The target is a gamma-glutamylcyclotransferase from Alphaproteobacteria, or possibly one domain of it, with this sequence: MTSDVDPERVILLFSYGTLQDPAVQLACFGRLLTGEPDTVAGYRRGTITIVEAGAPDPATYPILDASDDANDRVAGVVLTLDQAGLARADDYEGPEYRRVRVRTQSGRDAWVYIRA

The binder is a nanobody of 116 residues, and it starts as: QVQLQESGGGLVQPGGSLRLSCAASGDISRFLGMGWYRQSPGKQRELVATIDSDGETLHVYSVKGRFTISRENAKNAWYLQMNSLKPEDTGVYYCHAFRGPFGRSWGQGTQVTVSS

Predicted structure:
């Protein structure tokens, strides 16, 4: 019987938004996460407008788009997760985002949430 | 958008106590997390304490054992009990809540002054 699951597998997530907030980390993961500053090239910070139920006006939030300019940079933090943590991050970010793999400027292979 | 209003700030001598309240204009059972931040003169706003939807709490090291966050869903409110106050606790205290990467709310702040 071979194991299909590696519970010790390290997952890296590049966060440019609210997953960096300790309050969000507690709510999503039940613990604080280790984080390291980093950057990602080839993406640019855009905006998304959200109409919240019960709110009088739409709100605007940051979101990444892929960029044709390889020199575009986005600053953020690489967070260390496990597989369960990645699933919880998916639930938190929701359908406006999708995650893709990137190589950070420091050489880390990480996930990032971008415009869906 | 849910509106948040702090109360309970004031002037107190070192070693004294205050209880801050945050009243929300809507149903707080829908927030993933809620908490308290403070801003001392000349410094950045910092997390003080947070409580999530499961009742798990985090208190920053400088207030651990002295401050206690709690919530009352039926009253759409959460609280910060502040005991053994020190001059370094002086600042403007803000309540904060969130439902995901969107829908974040801040109060206007309440002044806490700890002075001999």
């Amino acid at each position: 019987m071979t194991s299909d699951v590696d519970p010790e597998r390290v997952i890296l997530l590049f966060s440019y938004g609210t997953l960096q907030d300790p309050a969000v980390q507690l709510a999503c993961f039940g613990r604080l996460l280790t984080g390291e500053p980093d950057t990602v090239a080839g993406y640019r910070r855009g905006t998304i407008t959200i109409v919240e139920a019960g709110a009088p006006d739409p709100a605007t939030y940051p979101i990444l788009d892929a960029s044709d300019d390889a020199n575009d940079r986005v600053a953020g933090v690489v967070l260390t997760l496990d597989q369960a943590g990645l699933a919880r991050a998916d639930d938190y970010e929701g359908p406006e985002y999708r995650r893709v793999r990137v190589r950070t400027q420091s050489g880390r292979d990480a996930w990032v949430y971008i415009r869906a | 958008q849910v509106q948040l209003q702090e109360s309970g700030g004031g002037l107190v001598q070192p070693g004294g106590s205050l209880r801050l309240s945050c009243a929300a204009s809507g149903d707080i059972s829908r927030f993933l997390g809620m908490g308290w931040y403070r801003q001392s003169p000349g410094k950045q706003r910092e997390l003080v304490a947070t409580i999530d939807s499961d009742g798990e709490t985090l208190h920053v090291y400088s207030v651990k054992g002295r401050f206690t966050i709690s919530r009352e869903n039926a009253k759409n409110a959460w609280y910060l009990q502040m005991n053994s106050l020190k001059p370094e606790d002086t600042g403007v205290y803000y309540c904060h809540a969130f439902r995901g990467p969107f829908g974040r709310s801040w109060g206007q702040g309440t002044q806490v002054t700890v002075s001999s």

Both chains are numbered sequentially, with no antibody numbering scheme. Nobody has measured binding here, and every structure and outcome is a computed prediction.

How does the starting design sit? Its CDR3 lies across the target, with Phe98 against the helical residues Ala23, Val24 and Ala27, Pro101 against Tyr92, Glu93 and Tyr97, and Phe102 among Ile48, Ile50, Tyr61, Glu96 and Tyr97. On either side, the binder's Arg99 and Arg104 form salt bridges with the target's Glu52 and Asp21. From CDR2, Thr50 and Asp52 rest on the helix bearing Ala23, while Leu58 meets the target's Leu32. The binder's own Leu32, in CDR1, touches the target's Tyr92. Each round makes one swap in the best design so far, which we call the template.

Is Phe102→Tyr, in CDR3, likely to make the binder stickier toward the target? No, it is predicted to be less sticky. Tyrosine keeps the target's Ile50 and Tyr61 and makes hydrogen bonds to Glu96 and, through the backbone, Tyr61. But it gives up packing with Ile48, Glu96 and Tyr97, and the neighboring Pro101 also loses Tyr97. In this largely hydrophobic patch, the polar bonds apparently do not repay the lost packing.

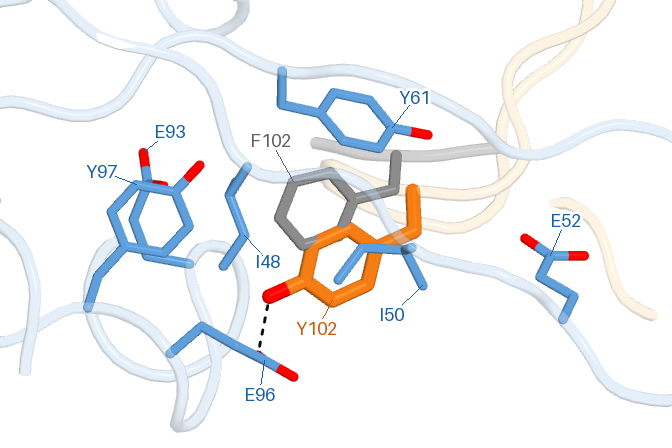
Phe102→Tyr beside the target's Ile48, Ile50, Tyr61, Glu96 and Tyr97, with the old side chain in gray, the new one in orange and target residues in blue. Only one of the repeated predictions is pictured each time, with dashes for its possible hydrogen bonds; the text follows the consensus of the predictions, so the two can differ.

If Thr50→Trp were made in CDR2, would predicted binding suffer? Yes, badly, and the binder can no longer be placed with confidence. The small threonine sits against the target's Ala23 and Leu26. So close to a helix, there is probably no room for an indole ring.

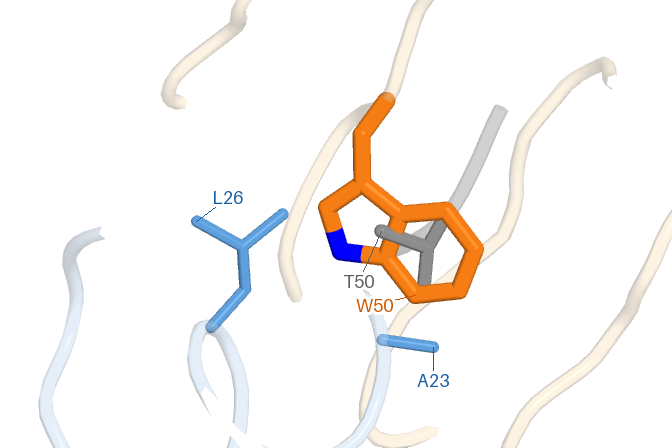
Thr50→Trp with the target's Ala23 and Leu26.

Would Phe102→Leu help or hurt the modelled interaction? Neither, really. Leucine reaches the same target residues as phenylalanine and adds a backbone hydrogen bond to Tyr61. Elsewhere, the binder's Arg104 gains packing on Tyr61, while Gly100 and Gly103 lose their backbone bonds to Tyr92 and Tyr61. The site seems to need a hydrophobic group, though not necessarily a ring. With no clear gain, the template keeps Phe102.

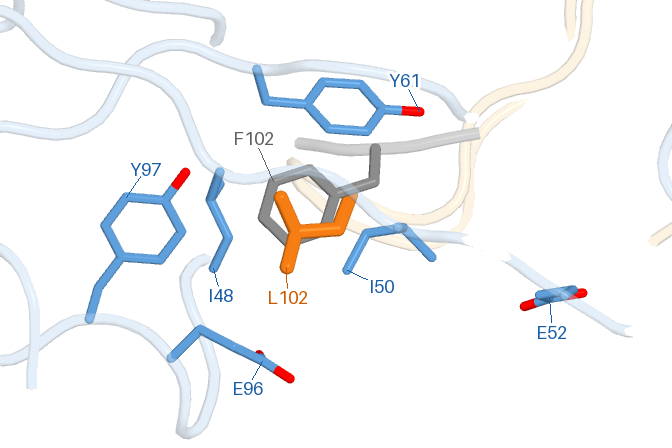
Phe102→Leu among the target's Ile48, Ile50, Tyr61, Glu96 and Tyr97.

Is Phe98→Met, in CDR3, likely to make the binder stickier? No, it is expected to be far less sticky, with no reliable docking. Phenylalanine lays a flat, rigid face over the target's Ala23, Val24 and Ala27. Methionine is also hydrophobic, but slim and flexible, so shape probably matters here as well as greasiness.

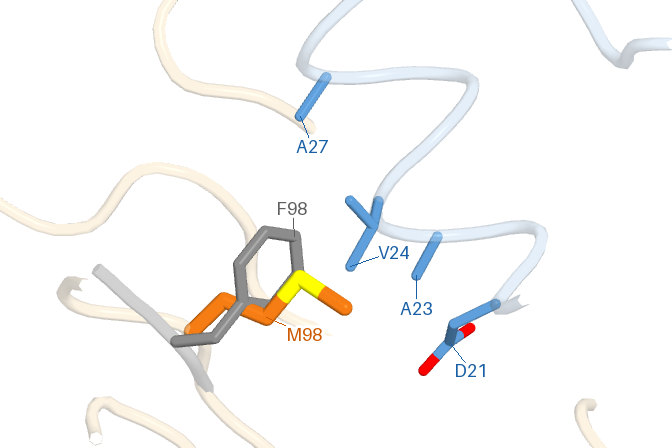
Phe98→Met, overlaid on the template's pose, with the target's Ala23, Val24 and Ala27.

If Pro101→Lys were made in CDR3, would binding suffer? No, it is predicted to improve. Lysine keeps proline's packing with the target's Tyr92, Glu93 and Tyr97 and extends it to Tyr61. It adds a salt bridge to Glu93, a hydrogen bond to Tyr97, and backbone bonds with Tyr61 and Tyr92. The binder's Leu32 loses Tyr92, and Gly100 and Gly103 lose their backbone bonds, but the trade looks favorable. A long carbon chain with a positive tip suits tyrosines beside a glutamate, and lysine has the backbone NH that proline lacks. Lys101 joins the template.

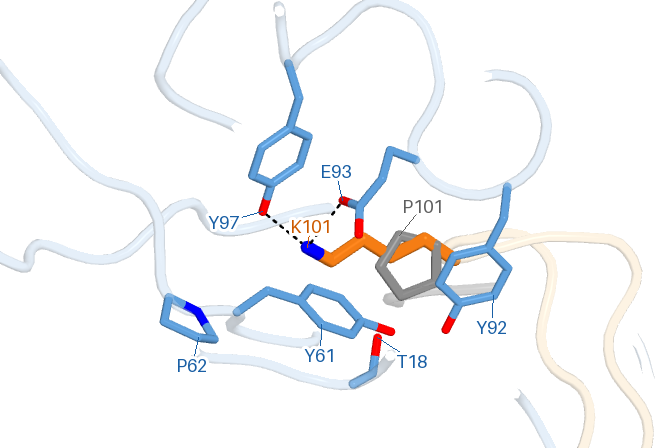
Pro101→Lys with the target's Tyr61, Tyr92, Glu93 and Tyr97.

Would Leu58→Arg, in CDR2, help or hurt? It is predicted to hurt greatly, leaving the binder's position uncertain. Leu58 makes a leucine-to-leucine contact with Leu32 in a target loop. Arginine brings extra length and a charge to a spot that appears to prefer a compact, nonpolar partner.

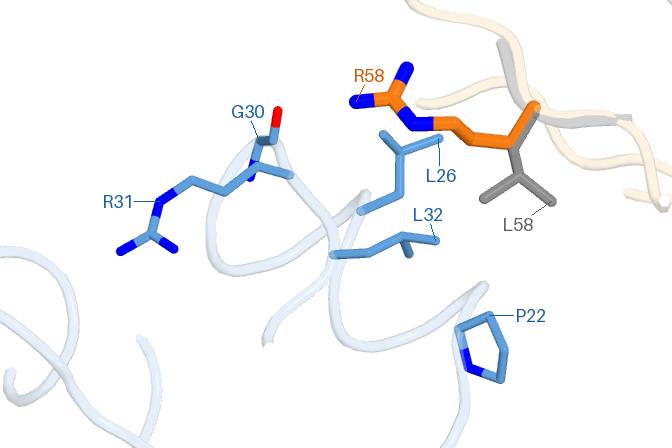
Leu58→Arg, laid onto the template's pose, near the target's Leu26, Arg31 and Leu32.

Is Gly33→Asn, in CDR1, likely to make the binder stickier? No, the prediction is much worse, and no convincing complex emerges. Gly33 only grazes the target's Ala27, so it may look dispensable. Yet a glycine can matter for the space it leaves or the backbone shape it allows, and asparagine could disturb either.

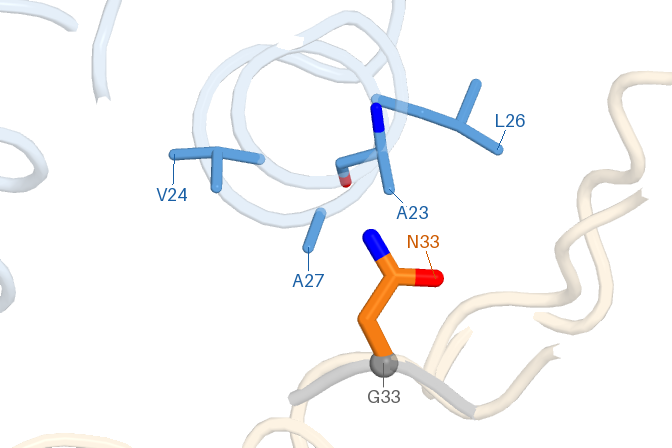
Gly33→Asn, superimposed on the template's pose, by the target's Ala23, Val24, Leu26 and Ala27.

If Lys101→Trp were made, would predicted binding suffer? Yes, severely, with no trustworthy placement of the binder. An aromatic ring might seem a natural partner for the target's Tyr61, Tyr92 and Tyr97. But tryptophan cannot make the salt bridge to Glu93, and it is probably too broad for a space that accepts lysine or proline.

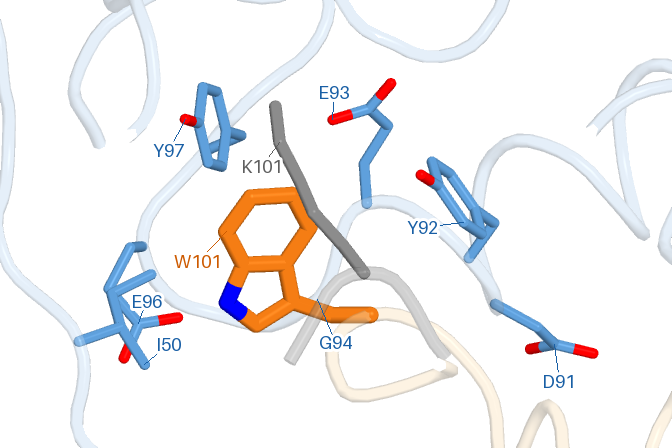
Lys101→Trp near the target's Tyr92, Glu93, Glu96 and Tyr97.

Would Gly100→Leu, in CDR3, help or hurt? The prediction is that it hurts. Glycine just brushes the target's Tyr92, and leucine does no more than brush Tyr92 and Asp91. The contacts do not explain the drop, though the loop may need glycine's flexibility next to Lys101.

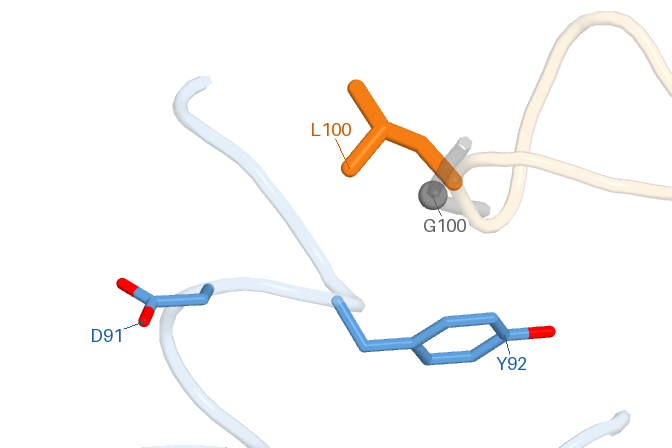
Gly100→Leu beside the target's Asp91 and Tyr92.

Is Phe98→Trp likely to make the binder stickier? No, it is expected to be much less sticky, and the docking becomes unreliable. In the current template, Phe98 touches the target's Tyr92 as well as Ala23, Val24 and Ala27. Tryptophan preserves aromatic character but is larger. Together with the methionine result, this suggests a space closely fitted to a phenyl ring.

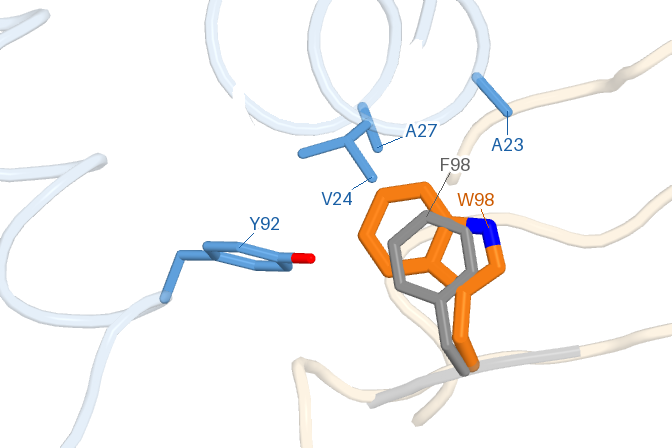
Phe98→Trp, overlaid on the template's pose, with the target's Ala23, Val24, Ala27 and Tyr92.

If Leu58→Ser were made, would binding suffer? Yes, the predicted loss is large. Serine touches the target's Leu26 but lets go of its Leu32, and new packing between the binder's Tyr37 and the target's Ala23 does not make up for it. Since a long charged residue and a small polar one both fare poorly, the hydrophobic contact with Leu32 is probably what counts.

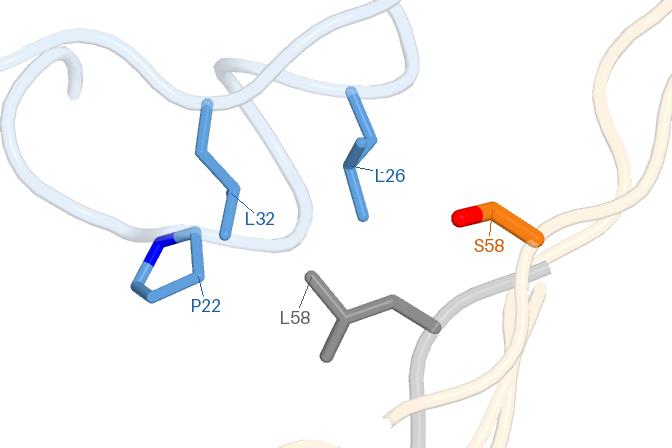
Leu58→Ser with the target's Pro22, Leu26 and Leu32.

Would Gly103→Asn, in CDR3, help or hurt? It is predicted to help a great deal. Glycine only skims the target's Glu52, and asparagine has no lasting contact with the target at all. The gains lie elsewhere: the binder's Arg104 hydrogen-bonds to Tyr61, its framework Trp106 hydrogen-bonds to Glu52, and its Gln1 rests against Ala53. Asparagine may favor a loop shape that presents its neighbors better, although that is an inference. Asn103 is carried into the template.

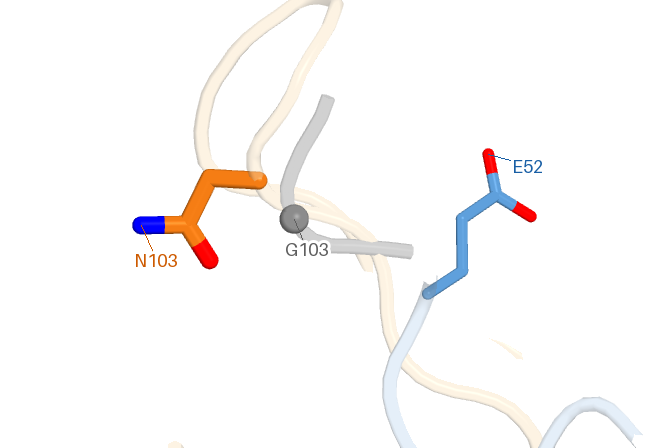
Gly103→Asn near the target's Glu52.

Is Lys101→Gly likely to make the binder stickier? No, it is computed to be far less sticky, with no dependable arrangement of the two proteins. Glycine has no side chain to lie against the target's Tyr61, Tyr92, Glu93 and Tyr97, or to form lysine's salt bridge. Following Gly100, it may also leave the loop too floppy.

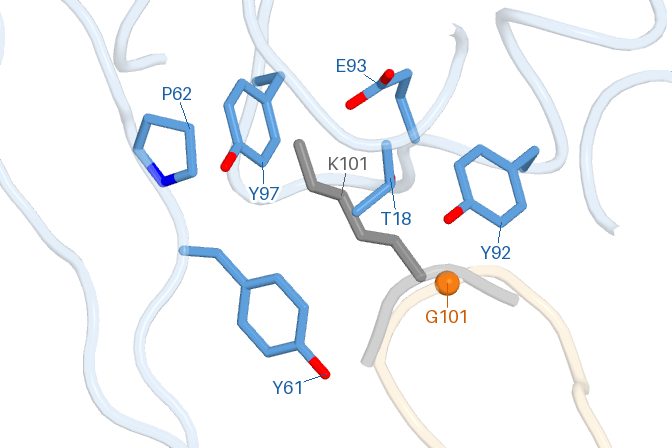
Lys101→Gly, laid onto the template's pose, with the target's Tyr61, Tyr92, Glu93 and Tyr97.

If Phe102→Leu were made in the present template, would binding suffer? No, it is predicted to improve. Leucine again keeps the target's Ile48, Ile50, Tyr61, Glu96 and Tyr97, while the binder's Phe98 loses Ala23 and Lys101 loses Tyr61. These contacts do not account for the gain. The same swap was neutral before Lys101 and Asn103 arrived, so the altered loop may fit the smaller side chain better, and a swap is worth retesting once its neighbors change. Leu102 enters the template.

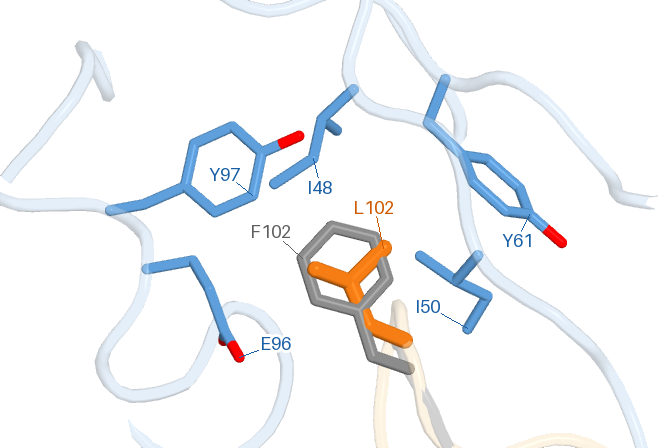
Phe102→Leu with the target's Ile48, Ile50, Tyr61, Glu96 and Tyr97.

Would Lys101→Ala help or hurt? It hurts the predicted interaction. Alanine retains the backbone bond with the target's Tyr92 and packing with Tyr92 and Glu93, but loses the salt bridge and all contact with Tyr97. Elsewhere, the binder gains contacts with the target's Asp21, Pro22 and Ala23 and sheds others with Leu26, Glu52 and Ala53. A methyl group seems enough to hold the pose where glycine could not, while lysine's reach and charge probably supply the rest.

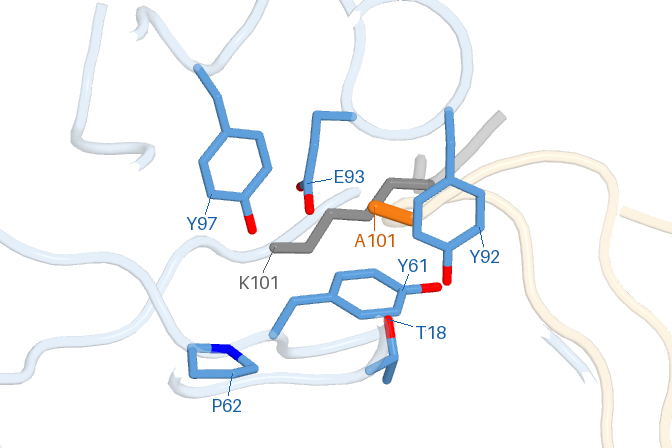
Lys101→Ala beside the target's Tyr61, Tyr92, Glu93 and Tyr97.

Is Phe98→Glu likely to make the binder stickier? No, it is predicted to be far less sticky, and its placement is again in doubt. Phe98 now lies against the target's Val24, Ala27 and Tyr92. Glutamate would remove the ring and put a negative charge on this mostly nonpolar surface, which is probably costly.

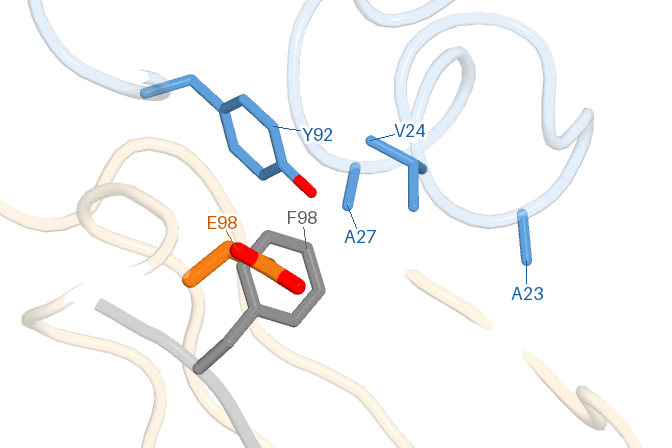
Phe98→Glu, superimposed on the template's pose, with the target's Ala23, Val24, Ala27 and Tyr92.

The best design overall therefore carries Pro101→Lys, Phe102→Leu and Gly103→Asn. It is predicted to bind far better than the start, with a confidently modelled interface, and its sequence is: QVQLQESGGGLVQPGGSLRLSCAASGDISRFLGMGWYRQSPGKQRELVATIDSDGETLHVYSVKGRFTISRENAKNAWYLQMNSLKPEDTGVYYCHAFRGKLNRSWGQGTQVTVSS

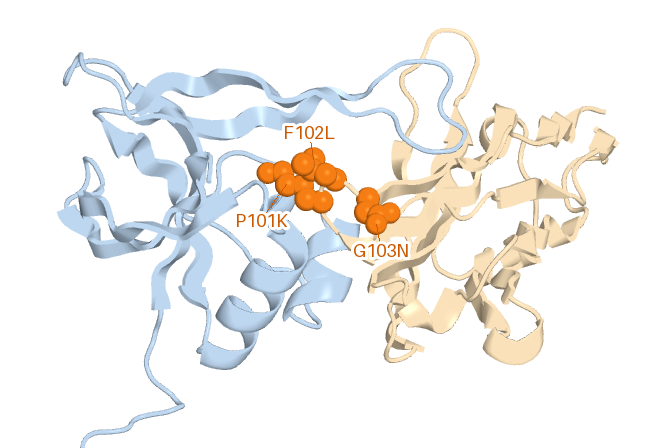
The whole final complex, with the target in pale blue, the binder in pale orange and the side chains that differ from the start as orange spheres.

So what does this target want from a binder? The predictions favor phenylalanine at binder position 98, against the target's Val24, Ala27 and Tyr92, and leucine at 58, against its Leu32. At 101 they favor lysine, long and positive, to lie along the tyrosines and pair with Glu93. Position 102 needs a nonpolar side chain for the patch around Ile48, Ile50 and Tyr61, with leucine best in the final loop. Asparagine at 103 seems to act indirectly, with the binder's Arg104 and Trp106 engaging the target's Glu52 and Ala53, and Arg104 also reaching Tyr61 and Tyr92.

The predictions argue against added bulk at binder positions 33, 50 and 100, and against polar or charged replacements at 58. They also disfavor methionine, tryptophan or glutamate at 98, tyrosine at 102, and either a very small residue or tryptophan at 101.